# Editing a nanobody against a DUF371 domain-containing protein

The target, a DUF371 domain-containing protein: MTLEEVVRAQGHENVSGEHASTLEVTSDDFLTPAGDCILAIEADRVPADFDEEFVKACQDANATITATIEADDQNVTVTGTGHPDLSFENDRSHVLRTSDYVDDRTVMVNADAAAGDVDRDLVDALADGSEATLTLSVEHSNE

The starting nanobody, numbered sequentially like the target rather than by an antibody scheme: DVQLQASGGGSVQAGGSLRLSCVASQNISRLPLLGWYRQVPGSQRERVALIVLSIINYAGSVEGRFTISRDNAKNSIYLQMNNLKPEDSAVYYCRASGVKSYWGQGTQVTVSS

Backbone model:
């Protein structure tokens, strides 16, 4: 069973995509150069907006979570897992983590890529201020 | 806790091959992430090859040359490294992860030109 949530956002001139362990999409309306994990701002939906069935599916360490970020004609897909402690209660940001650490912004752990791994063509499109789409999908493993 | 023991490193000439092994102290067949990372002194640990559930992902710099595999009966993860280059020289760490992450102690790979 595959469920998904779509978030629309914007790039920003300060998108650098340099962080080695996380990737973030935020509803904040600003980005400073220090925010090197943030690929998109002004997200129209936050983790707290997600459907209950999607959230429950993500609360399993054996669930596959896929994040696809698209801007212009560029995209990246990041694959990771769910975690029983994912709360989906944050009202500001979505964070993908290559580690197993969970806070209330975390929507994926054990990610196979962070912001620093994203193709520079996508980073450049986001740095030009292109509109961005984040699609999160979850597939529950057959047990 | 799961303990991981990495082995198979060594010195090899450029163009050569090595096979890394990682043996787990417990059954790892149900852990959703298995993989290999590498680290050069002074740099952050970087992804080399991961199995996330059934999906395999390689770093671009090793794709086509390295192959990750697993043997659940032996609680083992492998990395076959072919056509080695000097820039592949690093300490290689295996990882197994789910709710928690477990790391091997590392095995040194040195590729001379």
């Amino acid at each position: 069973m595959t469920l998904e949530e779509v978030v629309r956002a914007q790039g920003h001139e300060n998108v650098s995509g340099e962080h080695a362990s996380t990737l973030e999409v935020t509803s904040d309306d600003f980005l400073t150069p220090a925010g090197d994990c943030i690929l998109a701002i002004e997200a129209d939906r936050v983790p707290a907006d997600f459907d209950e069935e999607f959230v429950k599916a993500c609360q399993d360490a054996n669930a596959t979570i896929t994040a696809t970020i698209e801007a212009d004609d560029q995209n990246v897909t990041v694959t990771g897992t769910g975690h029983p402690d994912l709360s989906f209660e944050n009202d500001r940001s979505h964070v993908l983590r290559t580690s197993d650490y969970v806070d209330d912004r975390t929507v994926m752990v054990n990610a196979d890529a962070a912001a620093g791994d994203v193709d520079r063509d996508l980073v450049d499109a986001l740095a030009d201020g292109s509109e961005a789409t984040l699609t999160l999908s979850v597939e529950h493993s057959n047990e | 806790d799961v303990q991981l023991q990495a082995s198979g490193g060594g010195s090899v000439q450029a163009g050569g091959s090595l096979r890394l092994s990682c043996v787990a102290s417990q059954n790892i067949s149900r852990l959703p992430l298995l993989g290999w990372y590498r680290q050069v002194p002074g740099s952050q640990r970087e992804r080399v090859a991961l199995i996330v559930l059934s999906i395999i992902n390689y770093a671009g710099s090793v794709e086509g040359r390295f192959t990750i595999s697993r043997d659940n009966a032996k609680n083992s993860i492998y990395l076959q490294m072919n056509n080695l280059k000097p820039e592949d020289s690093a300490v290689y760490y295996c990882r197994a992860s789910g709710v928690k992450s477990y790391w091997g102690q590392g095995t040194q790979v040195t590729v001379s030109s």

Every structure and binding effect described here is a computer prediction, not a measurement.

## 1. L53I

With L53I in the nanobody's CDR2, the modelled interaction gets stronger. The original leucine packs against target T64, whereas the isoleucine only grazes target N62 and T64. The two side chains have the same size and are both hydrophobic, but isoleucine branches closer to the backbone. That shape may suit the loop better, although the lighter contacts do not explain the gain. This mutant becomes the baseline.

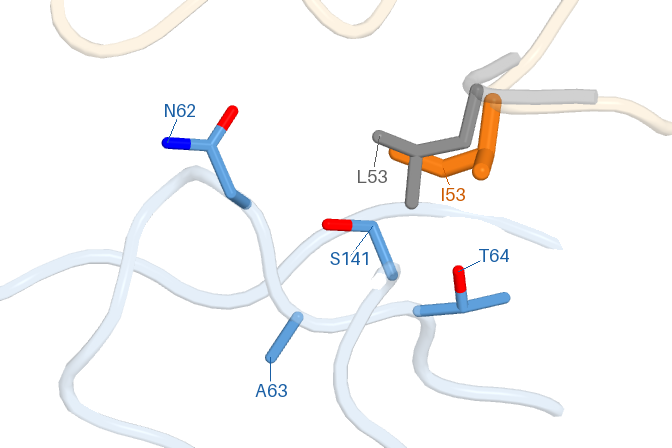
L53I beside target N62, A63 and T64, with the old side chain in gray, the new one in orange and target residues in blue. Throughout, dashed lines are the polar contacts of just the one model drawn; the description keeps to bonds found in a majority of the models.

## 2. V52T and I55L

This mutant pairs two CDR2 edits, V52T and I55L, and the modelled interface deteriorates sharply. In the baseline, V52 packs against T79 and G80 on a target strand, while I55 brushes target T79. The mutant has no reliable docked position, so its contacts cannot be read.

Threonine has nearly the shape of valine but replaces a methyl group with a hydroxyl, which can be costly to bury without a partner. That is a plausible cause, though I55L may also contribute. Neither edit is kept.

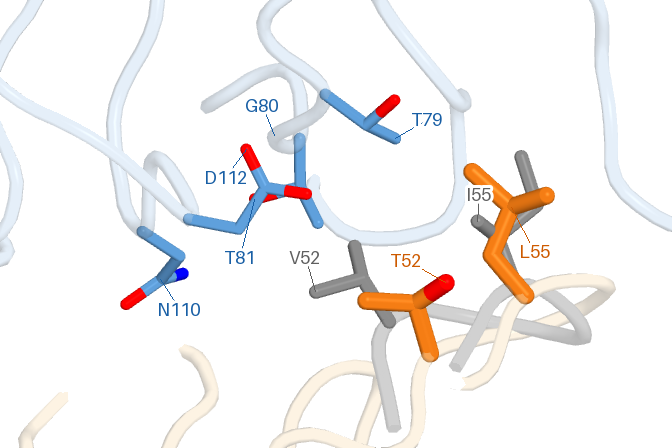
V52T and I55L laid onto the baseline pose, with target T79, G80, T81, N110 and D112.

## 3. L33I

L33I, in CDR1, makes the modelled interaction much weaker. The leucine rests against target N110, and with isoleucine the nanobody no longer settles convincingly on the target. Target N110 also forms hydrogen bonds with CDR3, so moving a branch next to it may disturb a closely fitted cluster. The same swap that helps at position 53 is harmful here, and L33 stays.

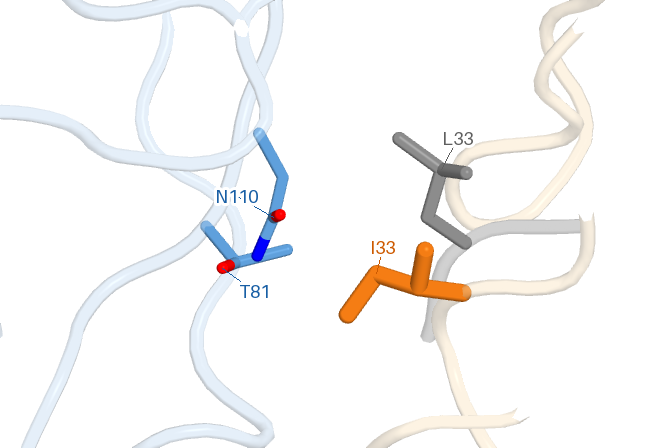
Position 33 with the L33I edit, near target T81 and N110.

## 4. N57T

The CDR2 edit N57T leaves the modelled interaction essentially unchanged. Asparagine packs against target D112 and hydrogen-bonds to it, while the shorter threonine hardly reaches it. Losing the bond at no clear cost suggests that it contributes little, perhaps because water can satisfy these polar groups about as well. The baseline keeps N57.

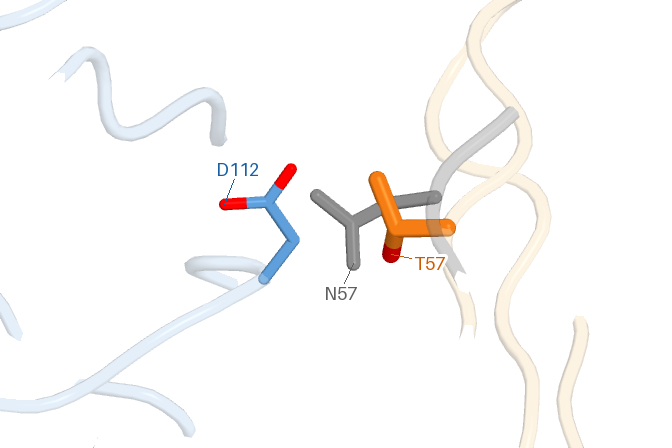
N57T shown with target D112.

## 5. G98R and S101Y

When G98R and S101Y enter CDR3 together, the modelled interface becomes far worse. Both original residues bond through their backbones, G98 to target N110 and S101 to target D100. No trustworthy complex emerges for the mutant.

Backbone hydrogen bonds require the chains to come close, which may leave little room for arginine or tyrosine. Glycine can also adopt backbone angles that other residues find difficult. Either edit could be responsible, and both are dropped.

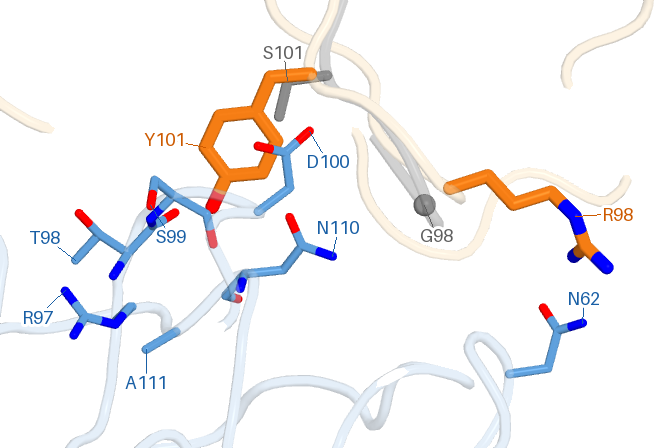
G98R and S101Y superimposed on the baseline pose, with target T98, S99, D100 and N110 among the residues drawn.

## 6. S97T and K100D

Combining S97T and K100D in CDR3 greatly weakens the modelled interaction. Nanobody S97 hydrogen-bonds to target N110, and nanobody K100 makes glancing contact with target D100. After the edits, the binding arrangement is too uncertain to interpret.

Threonine keeps the hydroxyl but adds a methyl group that could crowd the bond. Aspartate puts a negative charge near an acidic target residue, where lysine offers a positive one. Crowding and repulsion are both possible explanations, and the baseline is retained.

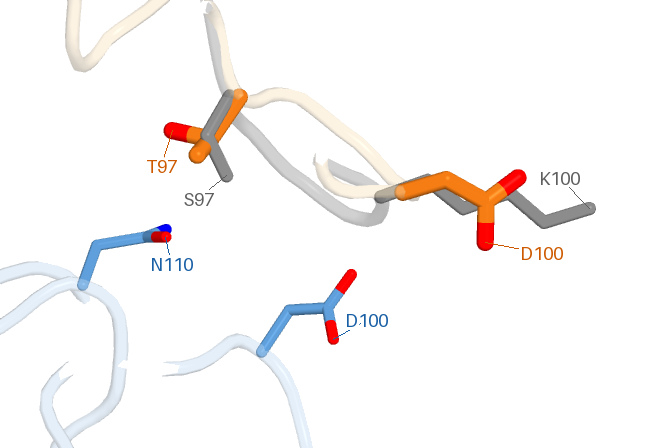
S97T and K100D placed on the baseline pose, next to target D100 and N110.

## 7. V52L and G98L

The next mutant carries V52L in CDR2 and G98L in CDR3, and the modelled interface suffers badly. The baseline has V52 against target T79 and G80, and the G98 backbone bonded to target N110. The mutant yields no dependable pose.

Both edits add bulk where the chains already meet, and extra hydrophobic surface is useful only if it fits. Each position has now changed in two unfavorable mutants, though never alone. V52 and G98 remain.

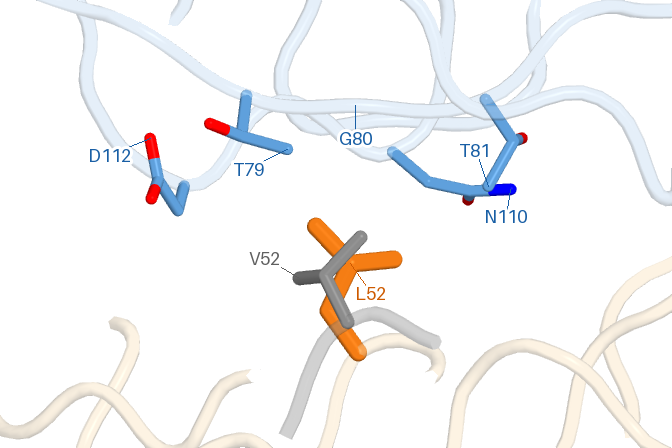
V52L with target T79, G80, T81, N110 and D112.

## 8. I53M, G98P and S101Y

With I53M in CDR2 and G98P and S101Y in CDR3, the modelled interaction is far weaker. Before the edits, I53 lightly touches target N62 and T64, and the backbones of G98 and S101 bond to target N110 and D100. Afterwards, the nanobody cannot be placed with confidence.

Proline restricts the backbone and has no amide hydrogen to donate, making it a likely poor substitute for this glycine. The bulky tyrosine or the flexible methionine could also matter. All three edits are discarded.

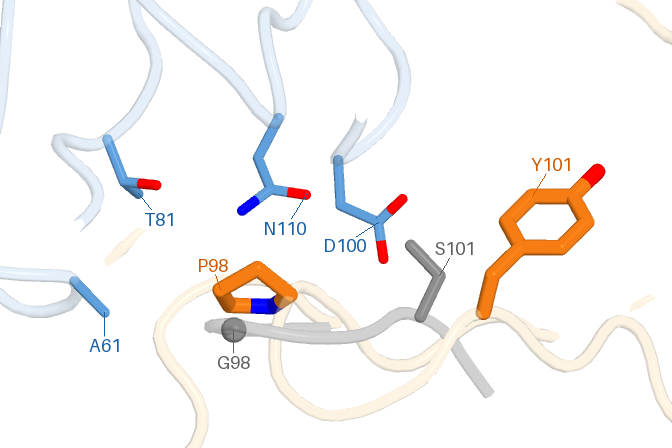
G98P and S101Y overlaid on the baseline pose, with target A61, T81, D100 and N110.

## 9. L31F and I55K

L31F in CDR1 and I55K in CDR2 together improve the modelled interface. Position 31 has no persistent target contact as either leucine or phenylalanine. At position 55, isoleucine only skims target T79, while lysine packs against it.

Lysine's long hydrocarbon stem can lie along a threonine while its charged tip stays in water. This may account for the gain, but an indirect effect of F31 on CDR1 cannot be excluded. Both edits pass into the new baseline.

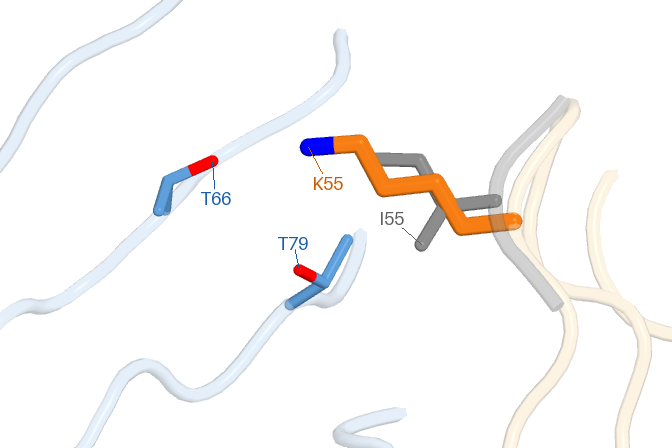
I55K alongside target T66 and T79.

## 10. I53R and S101G

Introducing I53R in CDR2 and S101G in CDR3 causes a steep deterioration of the modelled interface. In the current baseline, I53 packs against target T81, and the S101 backbone bonds to target D100. The mutant has no credible docking arrangement.

Arginine brings a long, charged side chain to a spot filled by a compact hydrophobic one. Glycine can still make a backbone bond, but may loosen the loop. This mutant cannot separate the two effects, and the baseline stands.

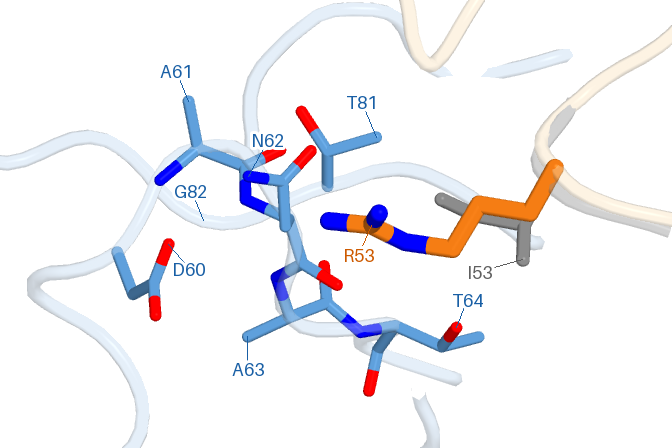
I53R laid onto the baseline pose, with target A61, N62, T64 and T81 among its neighbors.

## 11. N57R and V99D

The modelled interaction gets stronger with N57R in CDR2 and V99D in CDR3. In this baseline, N57 merely packs against target D112. Arginine keeps that packing, adds a salt bridge to D112 and hydrogen-bonds to the backbone of target T77. Its length and positive charge appear to offer what neither asparagine nor threonine can.

At position 99, the backbone bond to target H83 survives, while packing shifts from target P84 to H83. Nanobody I53 also gains packing against target T64. The salt bridge is an appealing explanation, but the edits are not tested separately. Both join the baseline.

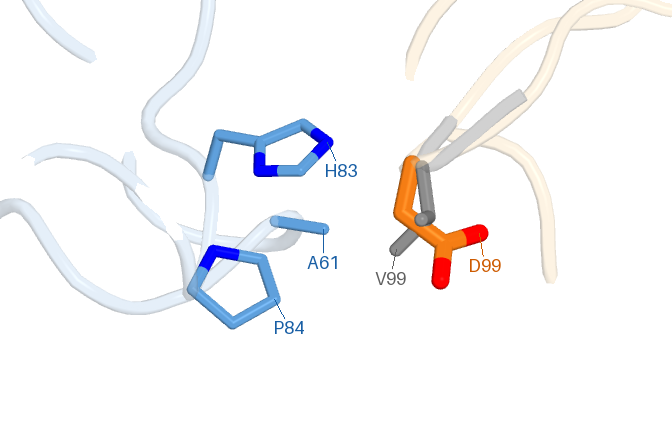
V99D near target A61, H83 and P84.

## 12. R57Q and R95S

R57Q in CDR2, together with R95S in CDR3, leaves the modelled interaction much weaker. R57 supplies the salt bridge to target D112 and the bond to target T77. R95 hydrogen-bonds to target N110 and the backbone of target T98. No reliable pose remains without the two arginines.

Glutamine cannot form a salt bridge, and serine is probably too short to replace R95. Since earlier designs dock with neutral residues at position 57, losing R95 may be the larger problem. Both arginines are kept.

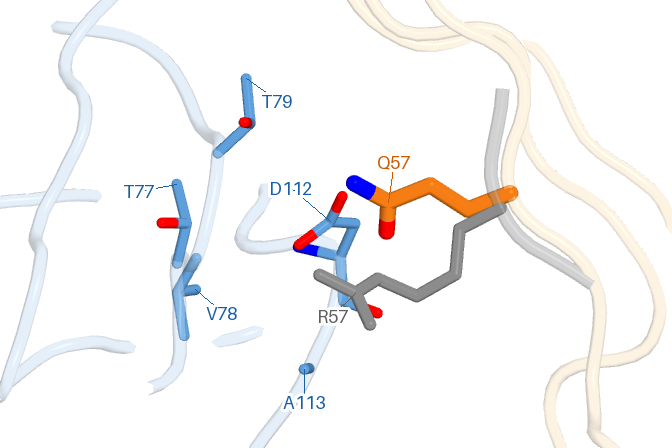
R57Q superimposed on the baseline pose, with target T77, V78, T79, D112 and A113.

## 13. L33P and R57D

For the mutant with L33P in CDR1 and R57D in CDR2, the modelled interface deteriorates severely. L33 packs against target N110 in the baseline, and R57 engages target T77 and D112. The mutant's position on the target is unresolved.

Aspartate would face target D112 with a like charge, turning attraction into repulsion. Proline shortens the side chain and constrains the backbone at a position where even isoleucine is poorly tolerated. Either could be enough, and neither is carried forward.

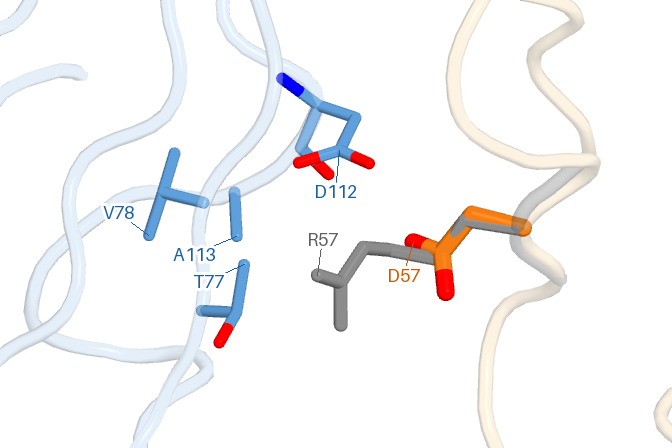
R57D overlaid on the baseline pose, beside target T77, V78, D112 and A113.

## 14. K55N, D99E and S101G

This mutant combines K55N in CDR2 with D99E and S101G in CDR3, and the modelled interface improves. N55 preserves the packing on target T79 and adds a hydrogen bond to target D112. The longer E99 keeps the backbone bond to target H83 and packs against target P84 instead of H83.

G101 gives up a hydrogen bond that the serine side chain makes to target D100 in this baseline, but retains the backbone bond. Meanwhile, nanobody R95 exchanges its bonds to target T98 and N110 for a salt bridge with target D100, possibly using room freed by the glycine.

No single edit can claim the gain, and all three enter the baseline. Tolerance of S101G here points toward I53R as the problem in mutant 10, although the backgrounds differ.

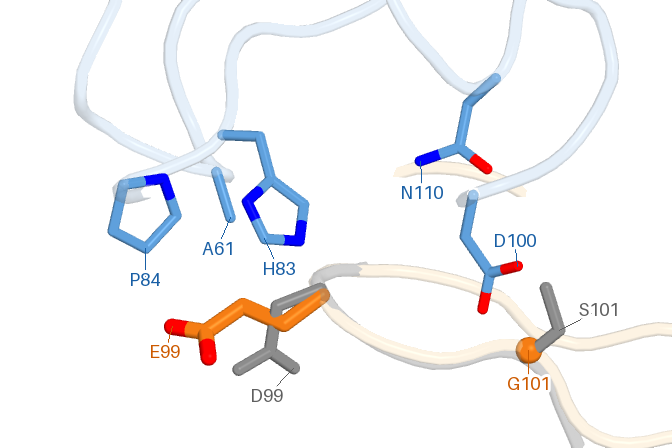
D99E and S101G with target A61, H83, P84, D100 and N110.

## 15. P32H

After P32H in CDR1, the modelled interaction is far weaker. Proline packs against target T81, and the histidine mutant finds no convincing pose. The larger, polar ring may not fit there, and the loop may also depend on proline's rigidity. P32 stays.

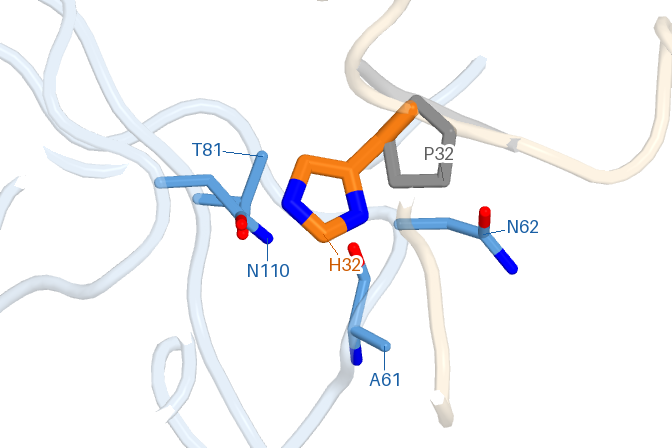
P32H placed on the baseline pose, with target A61, N62, T81 and N110.

## The resulting design

The best design overall is mutant 14: DVQLQASGGGSVQAGGSLRLSCVASQNISRFPLLGWYRQVPGSQRERVALIVISNIRYAGSVEGRFTISRDNAKNSIYLQMNNLKPEDSAVYYCRASGEKGYWGQGTQVTVSS

It differs from the start by L31F, L53I, I55N, N57R, V99E and S101G. Its modelled interaction is much stronger than the starting nanobody's, and its interface is predicted with confidence.

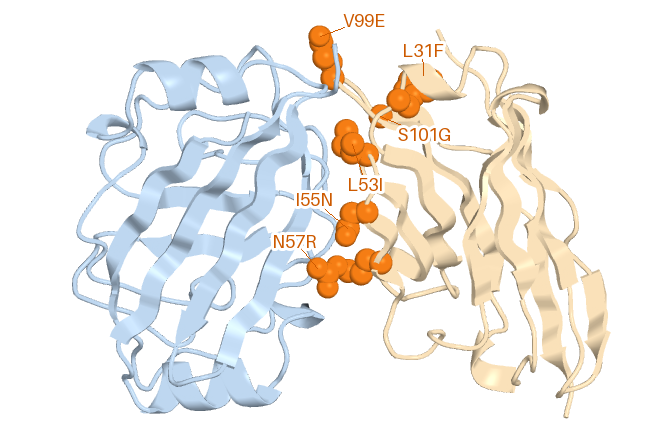
The whole final complex, with the target in pale blue, the nanobody in pale orange and the side chains that differ from the start as orange spheres.

## What this target wants from a binder

The predictions favor compact, nonpolar side chains along target T79 to T81 and beside target N110. Nanobody P32, L33, V52 and I53 fill these roles, and L50 packs against target D112. Exact shape matters, with leucine preferred at 33 and isoleucine at 53.

Around the target's aspartates, the predictions favor positive charges and hydrogen-bond donors. Nanobody R57 and N55 meet target D112, and R95 pairs with target D100. The unedited framework residue R47 ends up forming a salt bridge with target D117.

CDR3 appears to need a close approach, with S97 bonding to target N110 and the backbones of G98, E99 and G101 bonding to target N110, H83 and D100, respectively. Small residues are favored at 97, 98 and 101, while position 99 accepts valine, aspartate or glutamate.

The clearest edits to avoid are L33I and P32H, each very harmful to the modelled interface on its own. Evidence from combined edits also argues against bulk at 52, 98 and 101, arginine at 53, loss of R95, and acidic residues facing target D100 or D112.